Case study: a helical minibinder on a loop and strand surface of a phage head-closure protein

The most distinctive residue of this site is a phenylalanine held on a loop, a flat aromatic side chain with a glycine and then a glutamate after it. The loop belongs to a head-closure protein from an unclassified member of the Caudoviricetes, the tailed phages. Around it lie strand residues that offer a leucine, a tryptophan and two arginines, so greasy and charged patches sit side by side.

Target sequence: MGNLYTSSFTVWPAGVTDPNYGDIIYNAPTVFKGLFRQGGNLKLTDPKGQEFLPTSTFWSNLEVIAGELFTPNNGDLILRGDHRSADNPASLGAQQIRGQTIEDNSMFGEPVDYIFGTK

In this numbering the phenylalanine is Phe108, between Met107 and Gly109, with Glu110 next. The strands supply Leu35, Arg37, Trp59, Arg80 and Glu103, and Asp113 adds another negative charge. The binder was a 79-residue minibinder whose two main contact helices are called helix 1 and helix 2 here.

Starting binder sequence: DEEEEIEELEEWIEYLEVRIEKFAKKFKELEPGSDKARNEHREAYREYLRKIQKKLDEYEEELAEYEAELEEAKRRAAQ

Folding the sequences together gives this model.
């Protein structure tokens, strides 16, 4: 039978600015199995508590294709596709996660689905 | 671009088809007359089946919506 998630996306945990040189130091990325959708009617809430309609959403049960498992969070950079070798995600157009939620189907014995959105 | 939209919709249709198959299997395992149904508390068992049926109905409605969107995207791509 087919896989639940048939595509992929890449997440770079939020980087830090080098205090001596001003350059951004990006963390190693993780590639997750998932799905991508532009637009739609799913409202998310940002860290300030404001509702927004994301321009893109990324859906996953956090199955890792490459890299170390972690739970993406607001501020992390996200981009559709497998970009495990990219040095500079911002130059590829990676966007910050601005909101997230879950769809919890665990009462049916199914994995939790995570949803991440960009503005 | 419409080719990316078509790919997105096809991936989502496959996702929904997998979900429907999983939940239909759960429903069949607990349908009336099964050995498991006879050995469980009747009201809790019936409520669980109602919740499974609700998920199936929701996924079927979403599938129909995405199939309609896919056909529209294909029409736009053909113009």
């Amino acid at each position: 039978m087919g896989n639940l998630y048939t595509s992929s996306f890449t997440v770079w945990p939020a980087g830090v600015t080098d205090p001596n040189y001003g350059d951004i130091i990006y963390n190693a990325p993780t590639v997750f199995k998932g799905l991508f959708r532009q637009g739609g009617n799913l409202k998310l809430t940002d860290p300030k508590g404001q509702e927004f309609l994301p321009t893109s959403t990324f859906w996953s049960n956090l199955e890792v294709i490459a890299g170390e498992l972690f739970t993406p969070n607001n501020g992390d950079l996200i981009l559709r596709g497998d970009h495990r070798s990219a040095d500079n995600p911002a130059s590829l157009g990676a966007q910050q996660i601005r909101g997230q939620t879950i769809e919890d189907n665990s009462m049916f014995g199914e994995p939790v689905d995570y949803i991440f959105g960009t503005k | 671009d419409e080719e990316e939209e078509i790919e997105e919709l096809e991936e989502w249709i496959e996702y929904l088809e997998v979900r429907i198959e999983k939940f239909a299997k759960k429903f069949k395992e607990l349908e009336p007359g099964s050995d498991k149904a006879r050995n469980e508390h009747r009201e809790a068992y019936r409520e669980y089946l109602r919740k499974i049926q609700k998920k199936l109905d929701e996924y079927e409605e979403e599938l129909a919506e995405y199939e309609a969107e896919l056909e529209e995207a294909k029409r736009r791509a053909a113009q």

All structures and binding changes described here were computed by a model, and none was observed in an experiment. Whether any of these designs really binds is unknown. Each trial was compared with the parent sequence, the best design up to that point, and the parent changed only when a trial was predicted to improve on it. At the outset the parent had no reliable predicted placement on the target.

Trial 1 combined E4L, on helix 1, with I52M, on helix 2. Note on the pair: predicted binding went down, and the parent sequence stayed as it was. Neither the old nor the new side chains could be assigned contacts, because no dependable pose existed. The cause therefore stayed open, as did the share of each mutation.

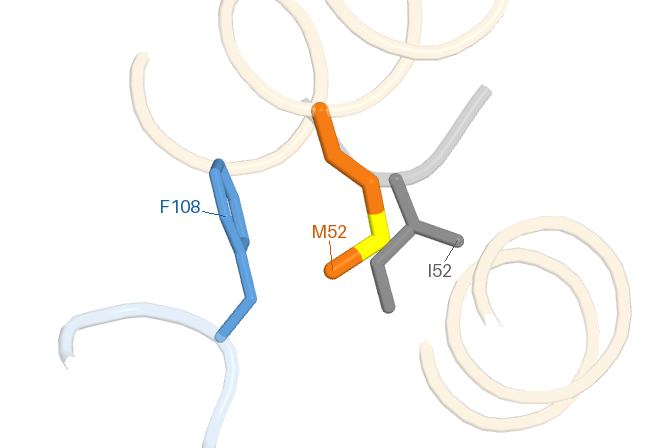
Close-up of I52M near the target's Phe108, with the old side chain in gray, the new one in orange and the target in blue. These views use one predicted model apiece and draw its polar contacts as dashes; only those that persist from model to model count as bonds in the text.

Trial 2 paired E21F on helix 1 with K51I on helix 2. Introduced into the binder, the two gave a predicted affinity that was compromised, so neither was kept. Both replaced a charged side chain with a greasy one. Without a trustworthy pose, no contact could be said to have been lost.

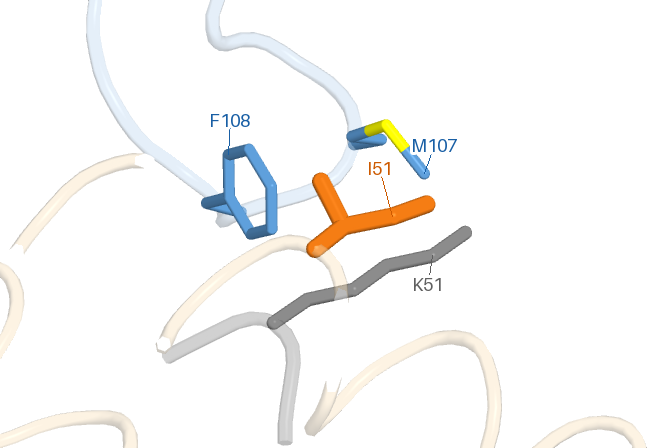
Close-up of K51I near the target's Met107 and Phe108.

Trial 3 made a single mutation on helix 2, Y66V. Its predicted outcome was a gain in binding to the target, and V66 entered the parent sequence. The complex now had a usable modelled pose, in which Val66 only grazed the target's Arg37. So slight a contact does not explain the gain, and the tyrosine had no known contacts to compare.

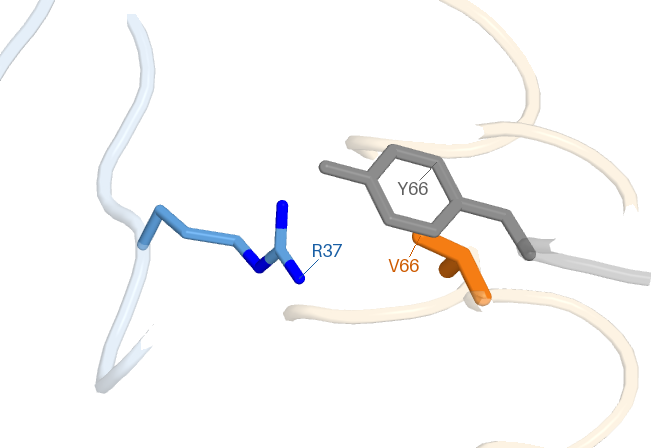
Close-up of Y66V near the target's Arg37.

Trial 4 tested K26T on helix 1. Once it was introduced, the binder became a much weaker one by prediction, and Lys26 was retained. In the parent, the Lys26 side chain hydrogen-bonded to the backbone of Phe108, lay against Phe108 and Glu110, and formed a salt bridge with Glu110. The mutant had no reliable pose. Threonine is short and uncharged, so it probably could not replace the salt bridge.

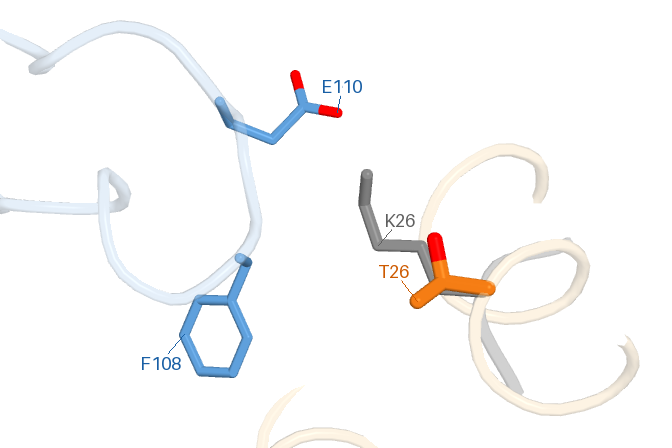
Close-up of K26T near the target's Phe108 and Glu110.

Trial 5 joined R19K on helix 1 to K55E on helix 2. The affinity flag for the pair was predicted to be sharply down, and the parent sequence was unchanged. Arg19 had rested on the target's Leu4 and paired with Glu110 and Asp113. Lys55 had formed a salt bridge with Glu103, hydrogen-bonded to Asn105 and touched Phe108. Glutamate at 55 would likely have been repelled by Glu103, but the trial could not separate the two mutations.

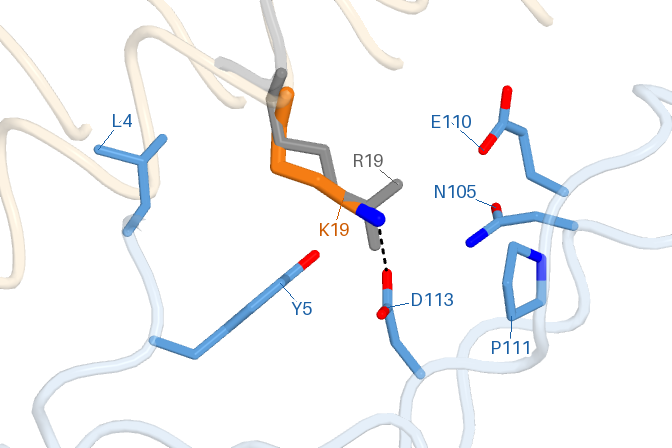
Close-up of R19K near the target's Leu4, Tyr5, Asn105, Glu110, Pro111 and Asp113.

Trial 6 changed one helix 1 residue, W12L. The mutation was predicted to weaken binding to the target and was not carried forward. Trp12 had covered Leu35, Arg37 and Trp59 on the target's strands. Leucine is also greasy but much smaller, and it probably covered less of that surface, though the mutant's own contacts could not be modelled with confidence.

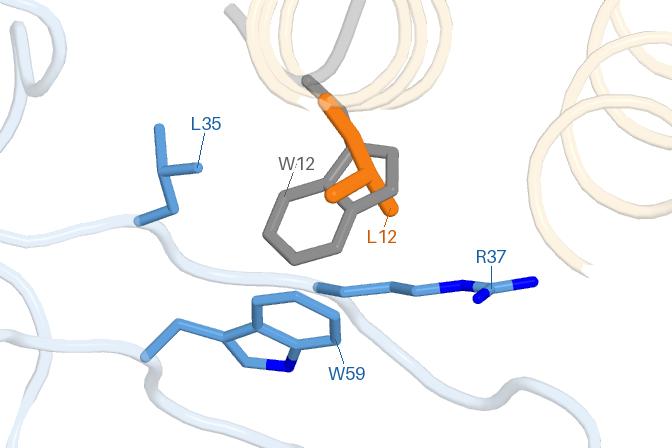
Close-up of W12L near the target's Leu35, Arg37 and Trp59.

Trial 7 brought back R19K, this time with K55Q. Note on this pair: predicted binding went down by a large margin, and the parent sequence stood. The contacts at stake were those of trial 5, with Arg19 facing Leu4, Glu110 and Asp113, and Lys55 facing Glu103, Asn105 and Phe108. Glutamine is polar but uncharged, so it could not have kept the salt bridge to Glu103. The part played by R19K remained unresolved.

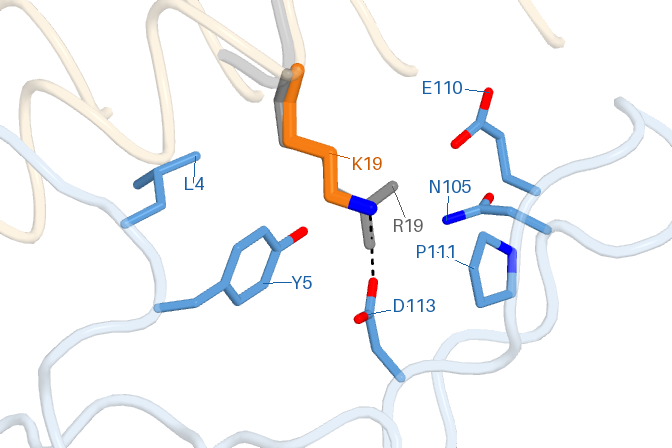
Close-up of R19K, as made in trial 7, near the target's Leu4, Tyr5, Asn105, Glu110, Pro111 and Asp113.

Trial 8 tested F23L on helix 1. Introduced into the binder, it gave a predicted affinity that was compromised, and Phe23 stayed. That phenylalanine had lain against the target's Phe108 and Glu110. Leucine keeps the greasy character but is shorter, so it may have reached the loop less well. No secure pose was available to check this.

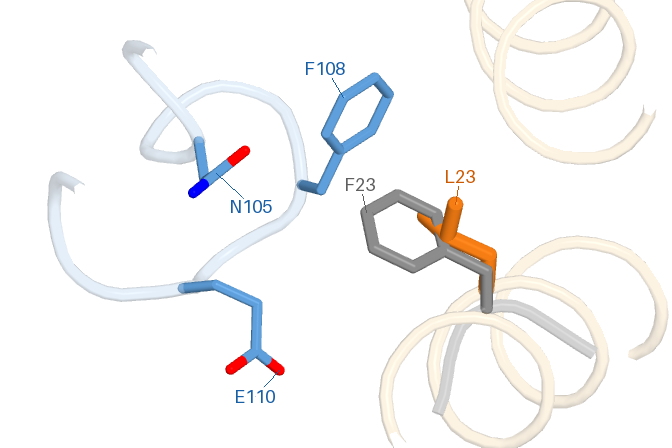
Close-up of F23L near the target's Asn105, Phe108 and Glu110.

Trial 9 combined E4Q and V18L, both on helix 1. The predicted outcome was no real change in binding to the target, and neither mutation was adopted. Residue 4 brushed Arg80 as glutamate and as glutamine alike. Val18 had sat on Gly2 and Leu4, and Leu18 added Asn3. Elsewhere, the binder's Glu8 left Arg37 and Gln38 for contact and a salt bridge with Arg80, while the Arg19 side chain gained a hydrogen bond to the backbone of Pro111. These gains and losses may have roughly cancelled.

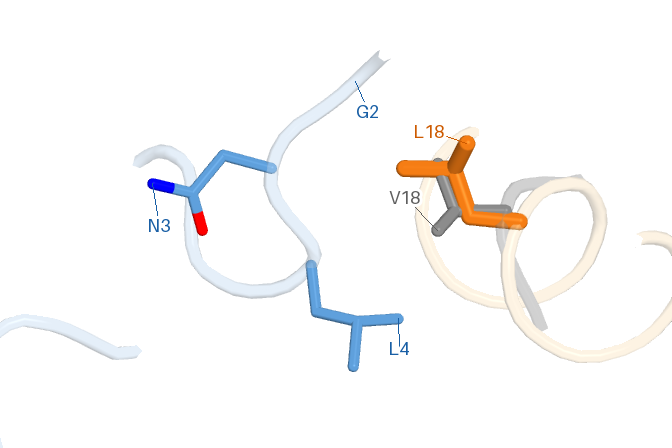
Close-up of V18L near the target's Gly2, Asn3 and Leu4.

Trial 10 returned to position 23 with F23I. Once it was introduced, the binder became a weaker one by prediction, and Phe23 was again kept. The contacts in question were the same, with Phe108 and Glu110. Isoleucine, too, is greasy but shorter than phenylalanine, which again suggests a loss of reach, although its pose was uncertain.

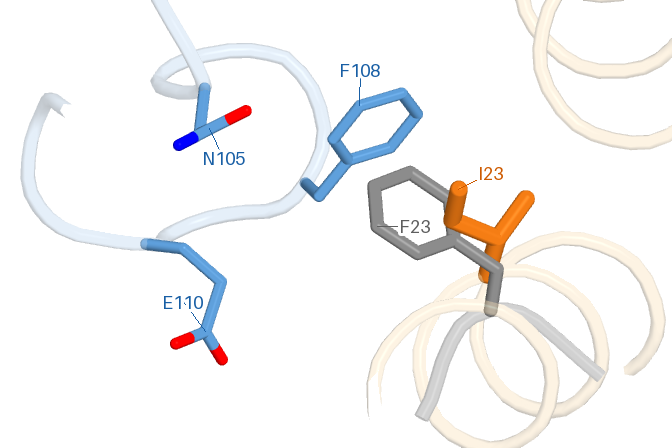
Close-up of F23I near the target's Asn105, Phe108 and Glu110.

Trial 11 changed position 55 alone, with K55S on helix 2. The affinity flag was predicted to be far down, and Lys55 remained. The lysine's salt bridge with Glu103, hydrogen bond to Asn105 and contact with Phe108 were all at risk. Serine is small and carries no charge, so it probably could not make up for them. Here the predicted loss belonged to position 55 by itself.

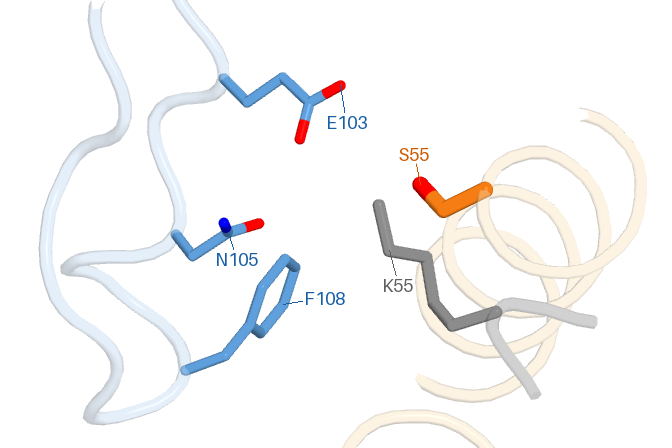
Close-up of K55S near the target's Glu103, Asn105 and Phe108.

Trial 12 paired E2L, near the start of helix 1, with E69Q on helix 2. Together they were predicted to strengthen binding to the target, and both joined the parent sequence. Residue 2 had no lasting contact before or after, and Gln69 lost the salt bridge that Glu69 had made with Arg37. Elsewhere, Glu8 paired with Arg37, the Trp12 side chain hydrogen-bonded to the backbone of Phe36, and Tyr15 reached Tyr5. Against that, Arg19 lost its salt bridge with Glu110, and Lys26 lost its packing on Phe108 and Glu110. The contacts do not settle why the balance was favorable.

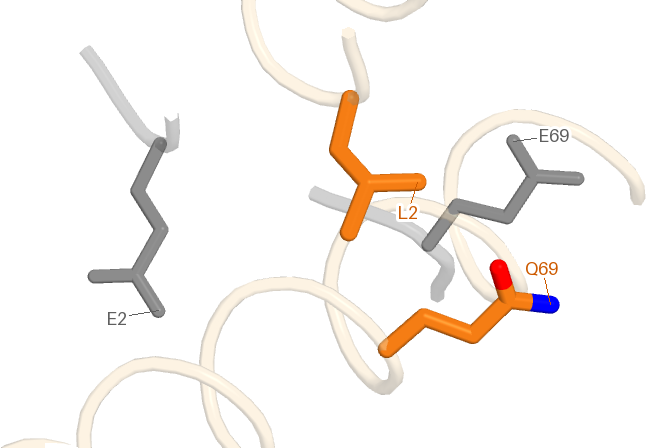
Close-up of E69Q and E2L, with the old binder laid onto the new pose and no target residue close enough to be drawn.

Trial 13 tested Y15Q on helix 1. Note on this mutation: predicted binding went down strongly, and Tyr15 was retained. The tyrosine had lain against Leu4, Tyr5 and Leu35 of the target. Glutamine is polar and lacks an aromatic ring, so it was probably a poor partner for that greasy patch. The mutant had no dependable pose.

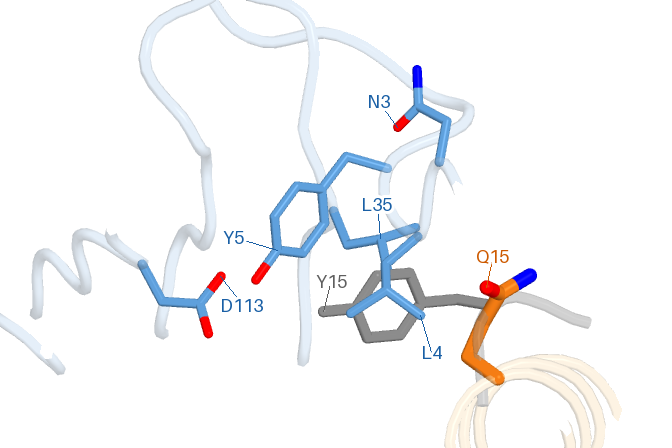
Close-up of Y15Q near the target's Asn3, Leu4, Tyr5, Leu35 and Asp113.

Trial 14 joined W12L to Y15F, both on helix 1. Introduced together, they gave a predicted affinity that was severely compromised, and neither was kept. Trp12 had covered Leu35, Arg37 and Trp59 and bonded to the Phe36 backbone, while Tyr15 had covered Leu4, Tyr5 and Leu35. A leucine side chain cannot form that hydrogen bond, which may have contributed. The effect of Y15F could not be isolated.

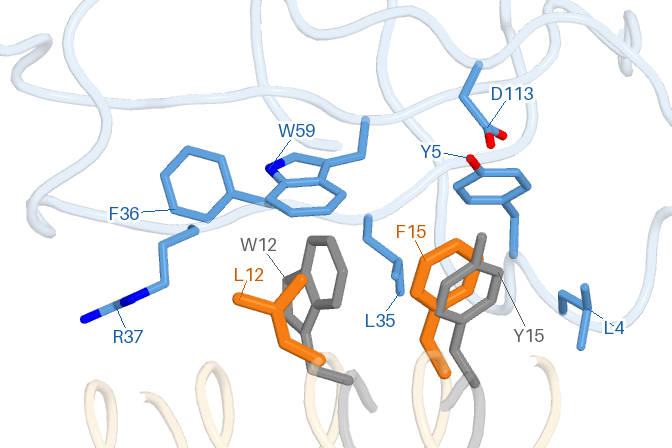
Close-up of W12L and Y15F near the target's Leu4, Tyr5, Leu35, Phe36, Arg37, Trp59 and Asp113.

Trial 15 changed only position 19, with R19N on helix 1. Its predicted outcome was a large loss of binding to the target, and Arg19 stayed. In the current parent, the arginine formed a salt bridge with Asp113. Asparagine is shorter and uncharged, so it could not have preserved that pairing, and this is the likely reason for the drop.

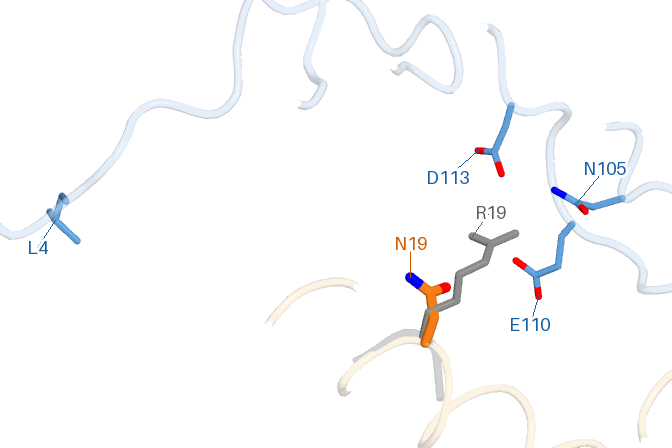
Close-up of R19N near the target's Leu4, Asn105, Glu110 and Asp113.

Trial 16 placed a different aromatic at position 15, with Y15W. Once it was introduced, the binder became a tighter one by prediction, and Trp15 entered the parent sequence. It kept all the tyrosine's partners, Leu4, Tyr5 and Leu35. Nearby, the binder's Glu11 came to rest on Leu35 and Lys22 on Met1. Tryptophan's larger aromatic surface may have suited this greasy patch better.

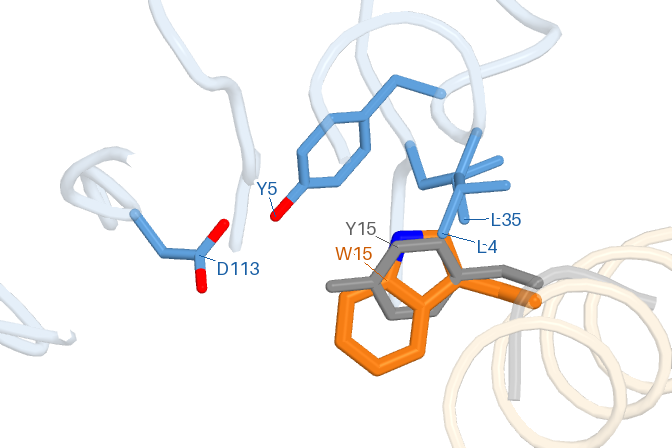
Close-up of Y15W near the target's Leu4, Tyr5, Leu35 and Asp113.

Trial 17 combined E11K on helix 1 with E65D on helix 2. The affinity flag was predicted to be up, and both mutations were carried forward. Residue 11 lay on Leu35 as glutamate and as lysine, and residue 65 had no lasting contact in either form. Val18 gained contact with Met1, and Tyr59 with Arg37, while Glu8 lost a hydrogen bond to Gln38 and Lys22 left Met1. These small shifts do not clearly explain the gain or divide it between the two mutations.

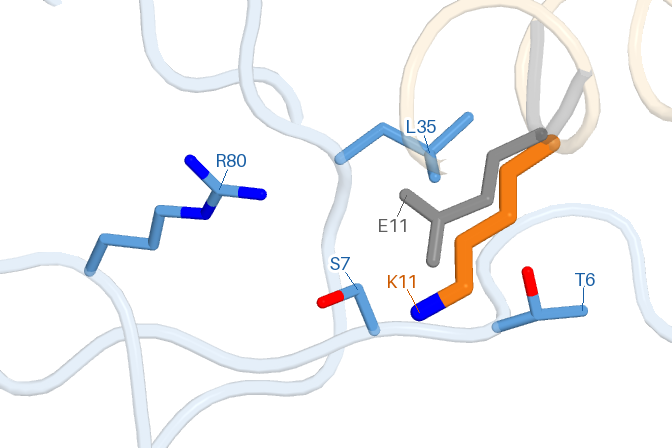
Close-up of E11K near the target's Thr6, Ser7, Leu35 and Arg80.

Trial 18 paired R19K with L30H, the latter in the loop after helix 1. Together they were predicted to weaken binding to the target greatly, and the parent sequence was unchanged. Arg19 had held its salt bridge with Asp113, whereas Leu30 had no lasting target contact. Lysine keeps the positive charge, so loss of charge at 19 cannot be the reason. The trial did not show which mutation did the harm.

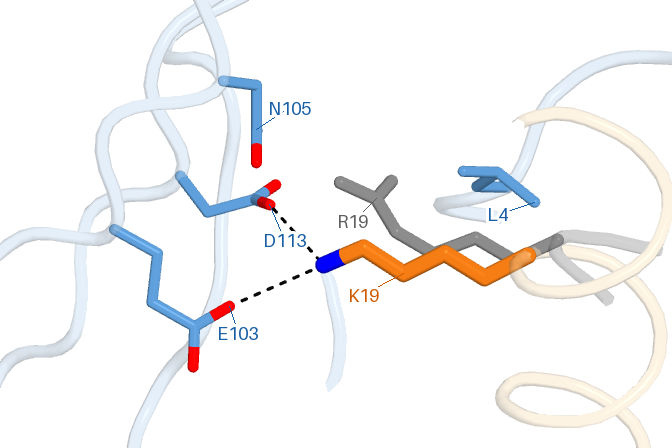
Close-up of R19K, as made in trial 18, near the target's Leu4, Glu103, Asn105 and Asp113.

Trial 19 combined E8D and F23M, both on helix 1. Note on the pair: predicted binding went up, and both were adopted. Asp8 kept the salt bridge with Arg80 but gave up the glutamate's packing on Phe36 and Arg80. Met23 held the same partners as Phe23, Phe108 and Glu110, and the binder's Glu4 now lay against Arg80. Methionine's long, flexible side chain may have let it stay on the loop, but the gain could not be assigned to either mutation.

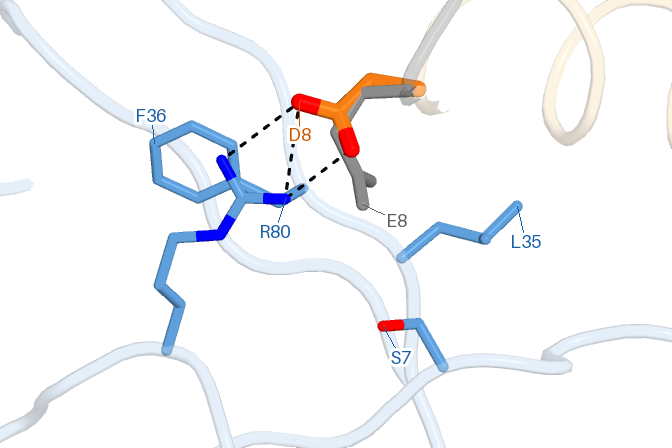
Close-up of E8D near the target's Ser7, Leu35, Phe36 and Arg80.

The design from trial 19 was the overall best, predicted to bind far better than the start and with a confident modelled interface.

Final binder sequence: DLEEEIEDLEKWIEWLEVRIEKMAKKFKELEPGSDKARNEHREAYREYLRKIQKKLDEYEEELADVEAQLEEAKRRAAQ

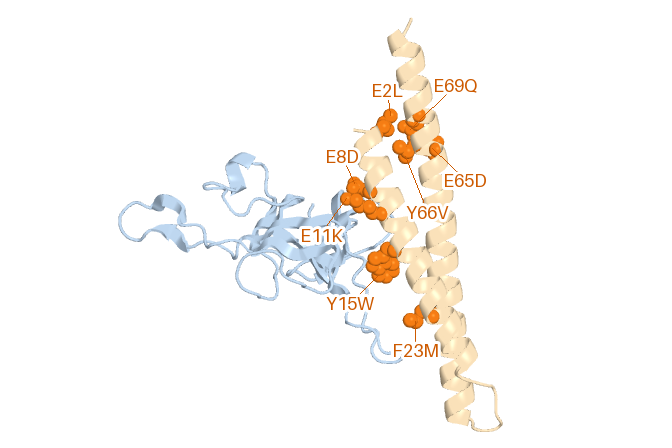
The whole final complex, with the target in pale blue, the binder in pale orange and the side chains that differ from the start as orange spheres.

Taken together, the predictions favored a binder that matched each patch of this target in kind. Helix 1 carried most of the interface. Positions 12 and 15 called for large aromatics over Leu35, Trp59, Leu4 and Tyr5: tryptophan was favored at both, leucine at 12 was not, and glutamine at 15 was strongly disfavored. Positions 26 and 55 called for lysine, facing Glu110 and Glu103. Position 19 favored arginine, facing Asp113. Asparagine there was costly, while lysine was only ever tried alongside other mutations and remains in doubt. Position 23 needed a side chain long enough for Phe108: phenylalanine served, leucine and isoleucine did not, and methionine did well in company with E8D. An acid at position 8 suited Arg80. In the final model, Ala44, Tyr45 and Tyr48 of helix 2 also lined Phe108, and Tyr59 and Glu62 met Arg37, though none of these was varied. The predictions advised against short or uncharged replacements opposite the target's acids, and against small or polar ones over its greasy patches.